# Nanobody substitutions against bacterial ferredoxin III

Target, ferredoxin III: MAALTFTTRDGSPWTPSYLDTIDPETCIGCGRCVKVCARDVIELKGINEDDEMCDPFDDDEEIVRKISTVANGGDCVGCGACATVCGTSAQSHVTVEAAA

Starting nanobody, numbered sequentially like the target: QVQLQESGGGLVQAGGSLRLSCAASGSISDFNAMDWDRQAPGKQRELVATINFYGRTNYADSVKGRFTISRDNAKNTVYLQMNSLKPEDTAVYYCNAFKLGYHYHYSEYWGQGTQVTVSS

Co-folded model of the target and the binder:
Amino acid sequence: MAALTFTTRDGSPWTPSYLDTIDPETCIGCGRCVKVCARDVIELKGINEDDEMCDPFDDDEEIVRKISTVANGGDCVGCGACATVCGTSAQSHVTVEAAA
Amino acid sequence: QVQLQESGGGLVQAGGSLRLSCAASGSISDFNAMDWDRQAPGKQRELVATINFYGRTNYADSVKGRFTISRDNAKNTVYLQMNSLKPEDTAVYYCNAFKLGYHYHYSEYWGQGTQVTVSS
Repeated sequence: MAALTFTTRDGSPWTPSYLDTIDPETCIGCGRCVKVCARDVIELKGINEDDEMCDPFDDDEEIVRKISTVANGGDCVGCGACATVCGTSAQSHVTVEAAA
Repeated sequence: QVQLQESGGGLVQAGGSLRLSCAASGSISDFNAMDWDRQAPGKQRELVATINFYGRTNYADSVKGRFTISRDNAKNTVYLQMNSLKPEDTAVYYCNAFKLGYHYHYSEYWGQGTQVTVSS
């Protein structure tokens, strides 16, 4: 089985590795991956004192933690930028098999 | 605007300890994470330790078990306790604070760095 691979402008091989999951237990909610993603794949969420997800910027919520979530995974182009800024290894990335 | 100032660096013999402090000029309670990074001569800056607002921490493998990050929100200060120091820990250590706010506007601040030199 061979991963879907492309050629960069100067002929170097490039195999995209797509964001698959973000482990909410390992994620510290820093938001660096949200900031770096050019495709809006990742969304920051708050978790309130009732353990409900909420708007992380809502002053009326009693937010007790924040996490990053995969909101639009289908928009991911596999650039890897989110992995380079994640300090906790909370993210899982996968390659896609080339079509037969 | 927040200003970060590192202190506590210096010259220490291998096996010794240092405690770095990063004092903030304003409240750090809103920041998603605060980090210690280091840069040795000729090398790229690397993450050493991170702590989030809620106290969750993570460390680079090279320092795990020897370094401890902590914070004191009342003093707006983050600490790095460095034990069992090795010559390869010699670097300029930088404090960093990062916040992702409303409409994903971000704020990021870096200190000016403090030199740590570990002699053999």

All structures and binding changes here are computed predictions rather than measurements.

## A33S + Y104F

With A33S + Y104F in place, the binder is predicted to underperform the starting design, which remains the incumbent. Originally, Ala33 in CDR1 touches target Cys30, while Tyr104 in CDR3 lies against target Val34 and Phe57 and hydrogen-bonds to the Leu44 backbone. The mutant cannot be placed reliably. Losing the tyrosine hydroxyl may matter, but so may the added polarity of serine.

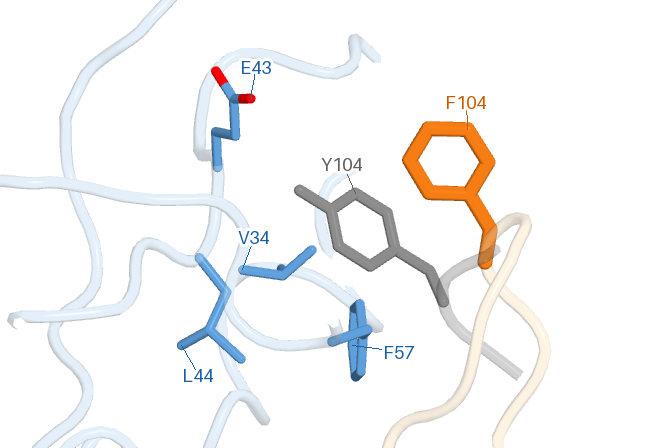
Y104F near target Val34, Glu43, Leu44 and Phe57, with the old side chain gray, the new one orange and target residues blue. Throughout, dashed lines are the polar contacts of just the one model drawn; some don't hold up in repeat predictions, and the text doesn't count them.

## Y54D + N58D

Once Y54D + N58D is made in CDR2, the predicted interaction is about the same, and the incumbent stays. Asp54 only grazes target Val64 and Arg65, where tyrosine rested. Asp58 keeps contact with target Thr88 but loses asparagine's hydrogen bond to the Gly87 backbone. Binder Phe53 now reaches target Arg65 and Lys66, perhaps compensating.

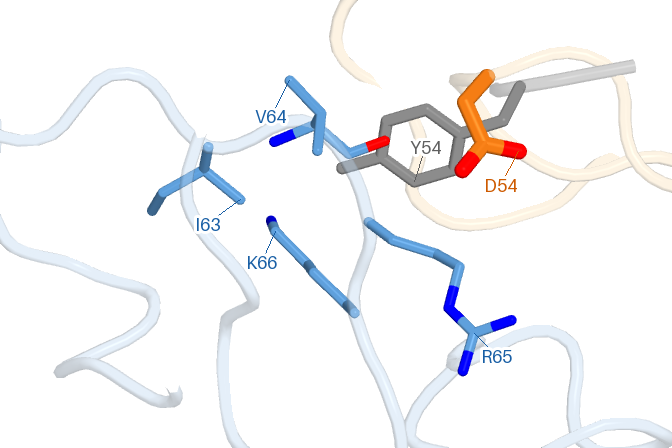
Y54D beside target Ile63, Val64, Arg65 and Lys66.

## F98H + L100I

Applied to CDR3, F98H + L100I is predicted to be highly detrimental to binding and is dropped. In the incumbent, Phe98 covers target Cys30, Gly31, Arg32 and Lys35, and Leu100 meets Gly31 and Val34. The mutant's placement is uncertain. A more polar ring or a beta-branched side chain could each spoil this fit.

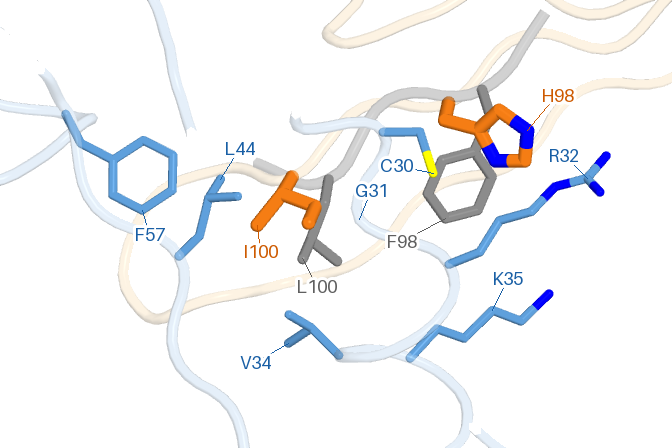
F98H + L100I with target Cys30, Gly31, Arg32, Val34 and Lys35.

## N58Y

Following N58Y, the binder is expected to hold the target much more tightly, and this mutant becomes the incumbent. Tyr58 keeps the contact with target Thr88 but gives up the hydrogen bond to the Gly87 backbone, and binder Asn52 no longer rests against target Ile28. A ring offers more surface, but these contacts do not explain so large a gain.

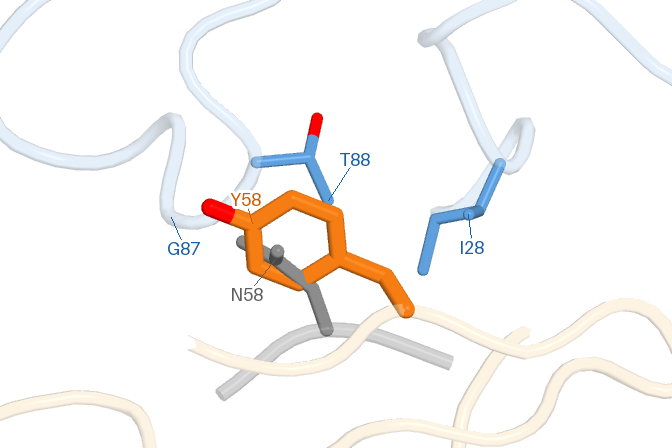
N58Y near target Ile28, Gly87 and Thr88.

## N52E + Y54H

Built from the incumbent, the N52E + Y54H mutant is the stronger predicted binder and takes its place. Glu52 only brushes target Ile28, losing asparagine's backbone hydrogen bond. Tyr54 had spread across target Ile63 through Lys66, whereas His54 touches just Val64. Binder Phe53 gains contact with target Ile63, Val64 and Arg65, so the benefit may come from this neighboring ring taking over the surface.

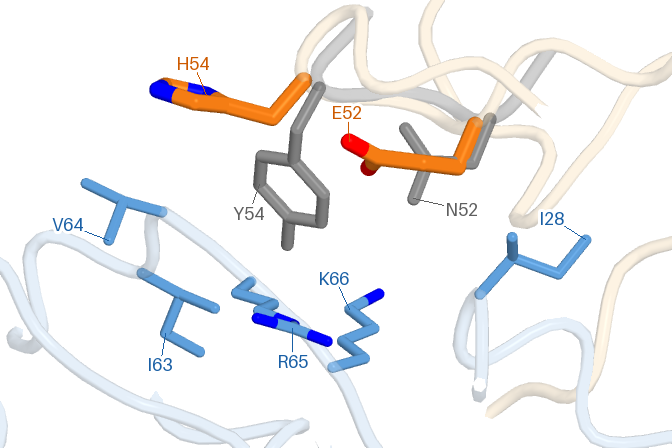
N52E + Y54H with target Ile28 and Ile63 through Lys66.

## A33V + Y106W

Predicted affinity after A33V + Y106W stands above that of the incumbent, and both substitutions are carried forward. Val33 retains alanine's contact with target Cys30 and also reaches Ile28, plausibly filling nonpolar space beside that loop. Trp106 in CDR3 lies against target Lys35, as tyrosine did, offering a broader ring to the lysine chain. Either substitution could supply the gain.

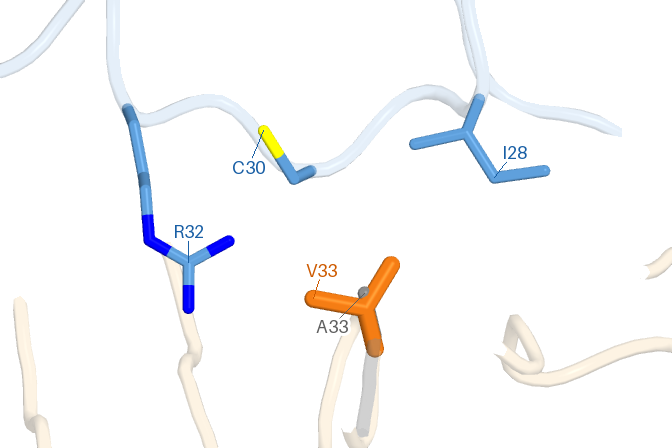
A33V near target Ile28, Cys30 and Arg32.

## F53W + G101Y

With F53W + G101Y in place, the modelled binder underperforms the incumbent and is set aside. Trp53 keeps phenylalanine's contacts with target Ile63, Val64 and Lys66 but loses Arg65. Tyr101 in CDR3, like the glycine it replaces, only skims target Phe57. The larger ring may fit less well at 53, or the loop may need glycine's flexibility.

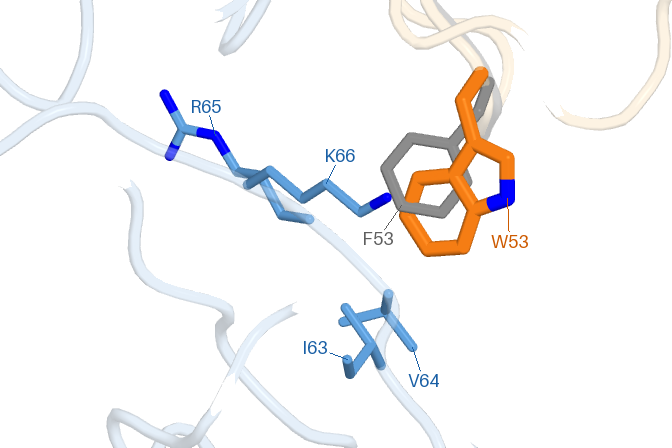
F53W beside target Ile63, Val64, Arg65 and Lys66.

## F53Y + R56Y

Once F53Y + R56Y is made in CDR2, the predicted interaction is severely undermined, so the incumbent stands. Tyr53 has no lasting hold on the target stretch from Ile63 to Lys66. Arg56, despite the nearby like charge, lay against target Arg65 as well as Ile28, and hydrogen-bonded to the Glu25 and Cys27 backbones. Tyr56 merely grazes Ile28 and Val64. Binder His54 gains contact and a backbone hydrogen bond with target Ile63, apparently too little to replace two anchors.

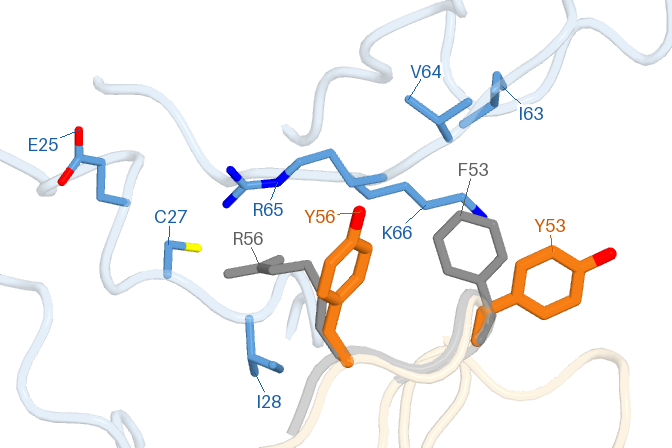
F53Y + R56Y with target Glu25, Cys27, Ile28 and Ile63 through Lys66.

## Y58N

Applied to the incumbent, the reversion Y58N is predicted to be roughly neutral for binding, and Tyr58 is retained. Both side chains touch target Thr88. The earlier advantage of tyrosine therefore seems to depend on the surrounding sequence, which has since changed.

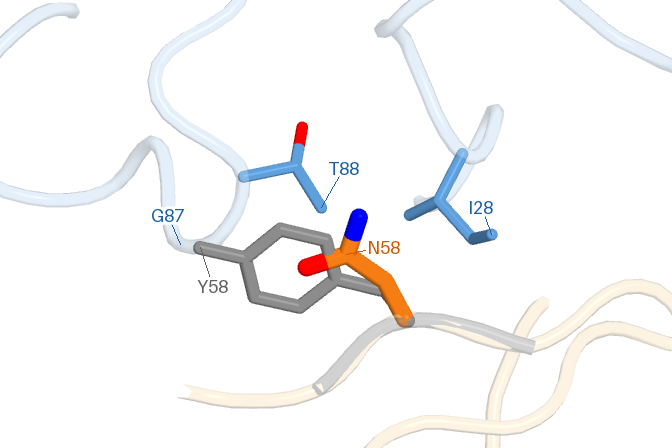
Y58N near target Ile28, Gly87 and Thr88.

## T57V + L100Q

Following T57V + L100Q, the binder is expected to hold the target less tightly, and neither substitution is kept. Val57 in CDR2 is as marginal to target Ile28 as threonine was, and Gln100 preserves leucine's contacts with target Gly31, Val34 and Leu44. However, binder Tyr104 leaves target Val34, Phe57 and the Leu44 backbone, hydrogen-bonding to Asp40 instead. A polar amide in this nonpolar patch may unsettle CDR3, although T57V could contribute.

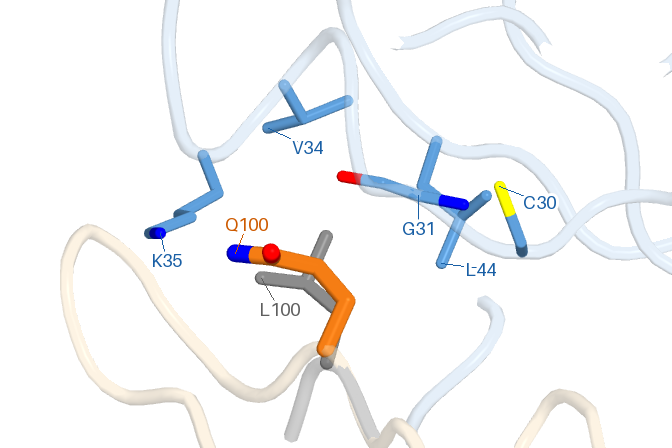
L100Q near target Gly31, Val34 and Leu44.

## F98I

Built from the incumbent, the F98I mutant is by far the weaker predicted binder and is discarded. Ile98 touches only target Arg32, abandoning Cys30, Gly31 and Lys35. Binder Asn32, Val33 and Leu100 also lose contact with target Cys30, Ile28 and Gly31, respectively, although Asn32 gains a hydrogen bond to Lys66. This lone substitution suggests that hydrophobicity is not enough here: the flat phenyl ring appears to seat its neighbors too.

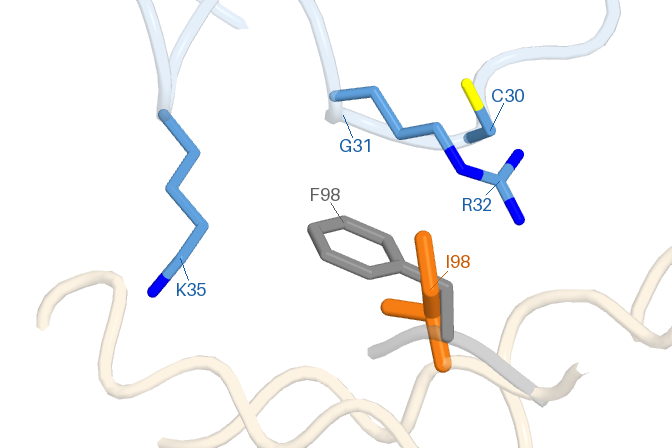
F98I with target Cys30, Gly31, Arg32 and Lys35.

## Y102W

Predicted affinity after Y102W stands about level with that of the incumbent, which is unchanged. Either ring at this CDR3 position rests against target Phe57. Tryptophan finds no new partner, suggesting that tyrosine already provides enough aromatic surface.

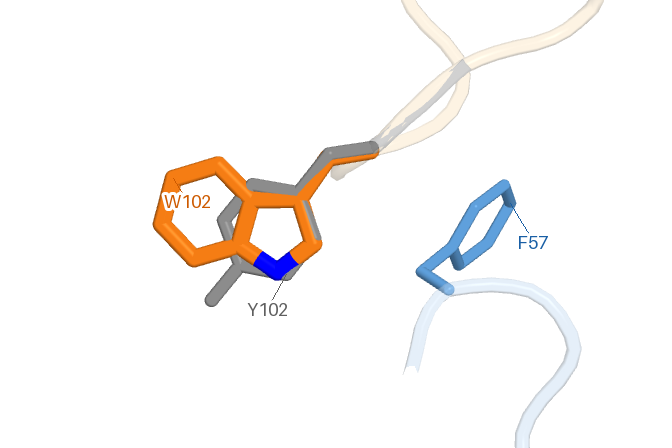
Y102W beside target Phe57.

## V33P + D35I

With V33P + D35I in CDR1, the binder is predicted to fall far short of the incumbent and is not kept. Pro33 retains target Cys30 but loses Ile28. Ile35 cannot form aspartate's salt bridge with target Arg32 and only brushes that region. The binder shifts, and its Asn32 loses its hold on target Gly29 and Cys30. New contacts appear, including a salt bridge from binder Asp37 to target Arg32. The lost charge or proline's backbone constraint could each drive this rearrangement.

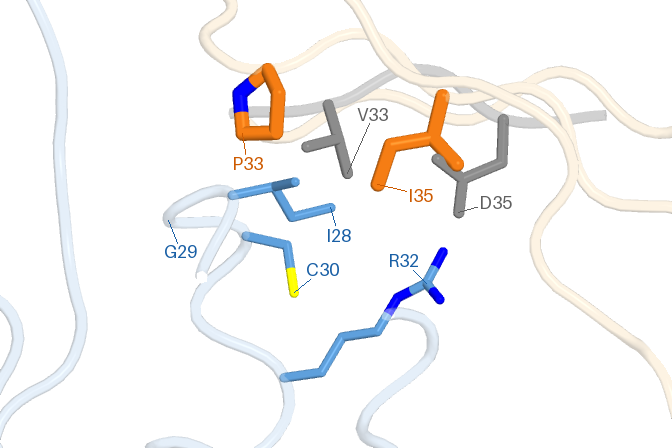
V33P + D35I with target Ile28, Gly29, Cys30 and Arg32.

## F53M + Y104L

Once F53M + Y104L is made, the modelled interaction is weakened, and the incumbent remains. Of phenylalanine's target partners, Met53 keeps only Lys66, while binder His54 picks up Ile63. Leu104 just grazes target Val34, losing Phe57 and the hydrogen bond to the Leu44 backbone. Both sites probably benefit from a ring's breadth, though their effects cannot be separated.

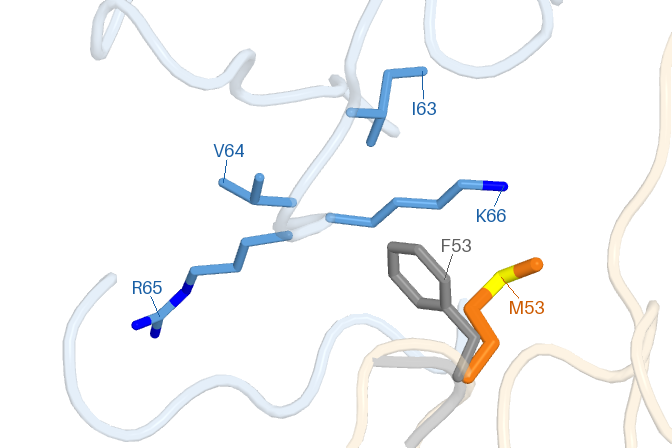
F53M beside target Ile63, Val64, Arg65 and Lys66.

## L100K + Y104R

Applied to CDR3, L100K + Y104R is predicted to be strongly detrimental to binding and is rejected. Lys100 leaves target Gly31, Val34 and Leu44 for Phe57, and Arg104 holds none of tyrosine's partners. Two positive side chains probably suit this largely nonpolar patch poorly, especially with target Lys35 nearby.

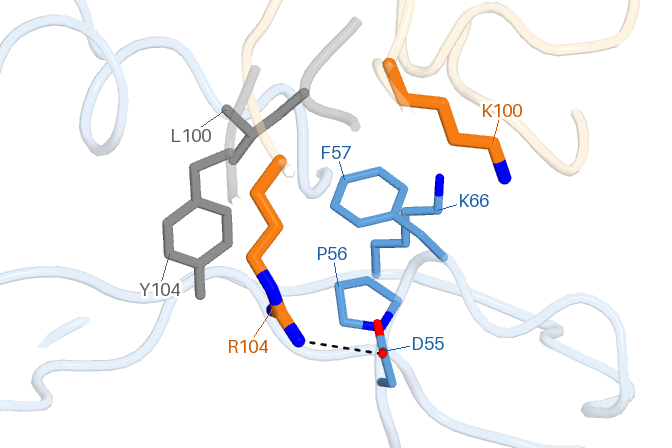
L100K + Y104R with target Asp55, Pro56, Phe57 and Lys66, the old binder overlaid on the new pose.

## N32Y + F53V

Following N32Y + F53V, the binder is expected to hold the target less tightly, and the incumbent is retained. In CDR1, Asn32 hydrogen-bonded to the backbones of target Gly29 and Cys30. Tyr32 instead touches Gly29 and Lys66 and bonds to the Lys66 backbone. Val53 makes no persistent contact, perhaps being too short, while binder His54 gains a hydrogen bond to the target Ile63 backbone. Either lost anchor could explain the decline.

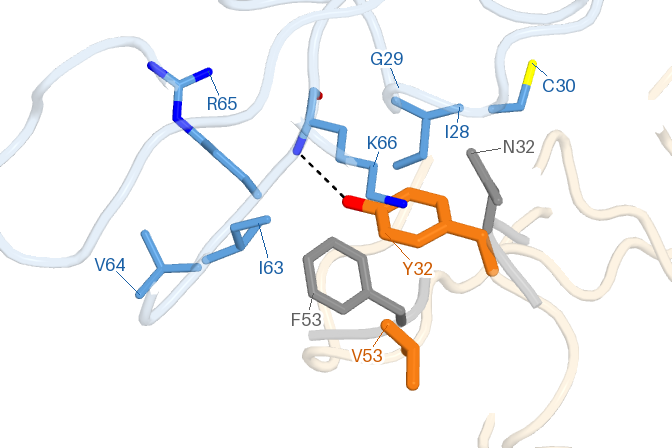
N32Y + F53V with target Gly29, Cys30 and Ile63 through Lys66.

## What ferredoxin III wants from a binder

The best design carries A33V + N52E + Y54H + N58Y + Y106W. Its interface is modelled with confidence, and its predicted binding is far better than that of the start.

Final nanobody: QVQLQESGGGLVQAGGSLRLSCAASGSISDFNVMDWDRQAPGKQRELVATIEFHGRTYYADSVKGRFTISRDNAKNTVYLQMNSLKPEDTAVYYCNAFKLGYHYHWSEYWGQGTQVTVSS

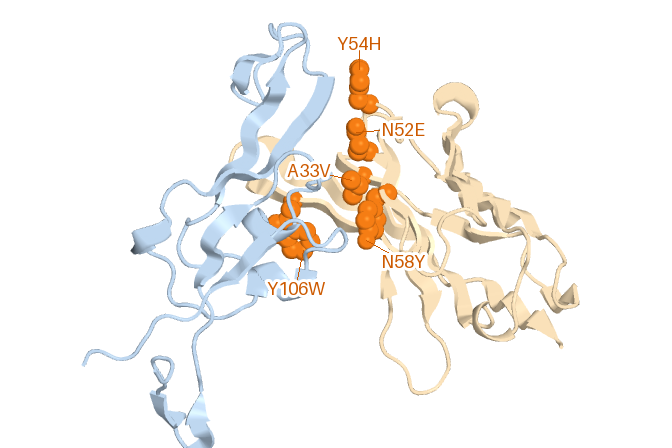
The final complex, with the target pale blue, the binder pale orange and side chains that differ from the start as orange spheres.

The predictions favor a binder that grips the target's Ile28 to Gly31 loop and the adjoining helix. Binder Phe98 has the clearest individual support as a flat, nonpolar cover for this surface. Around it, the favored design uses a small hydrophobic residue at 33 and hydrogen-bond donors, Asn32 and Arg56, for the target's loop backbone. Binder Asp35 and Glu108 pair with target Arg32, and Asn96 hydrogen-bonds to it.

On the flanks, the predictions favor binder Phe53 against target Ile63 through Lys66, Leu100 and Tyr104 on the nonpolar patch formed by target Val34, Leu44 and Phe57, and a ring at 106 against target Lys35. Binder position 102 accepts tyrosine or tryptophan, and 58 accepts tyrosine or asparagine in the final context.

The predictions disfavor replacing Phe98, Phe53 or Tyr104, putting polar or positive side chains at 100, and removing Asp35 or the backbone hydrogen bonds of Asn32 and Arg56. Except for Phe98, these cautions rest on paired substitutions, so each position's share remains uncertain.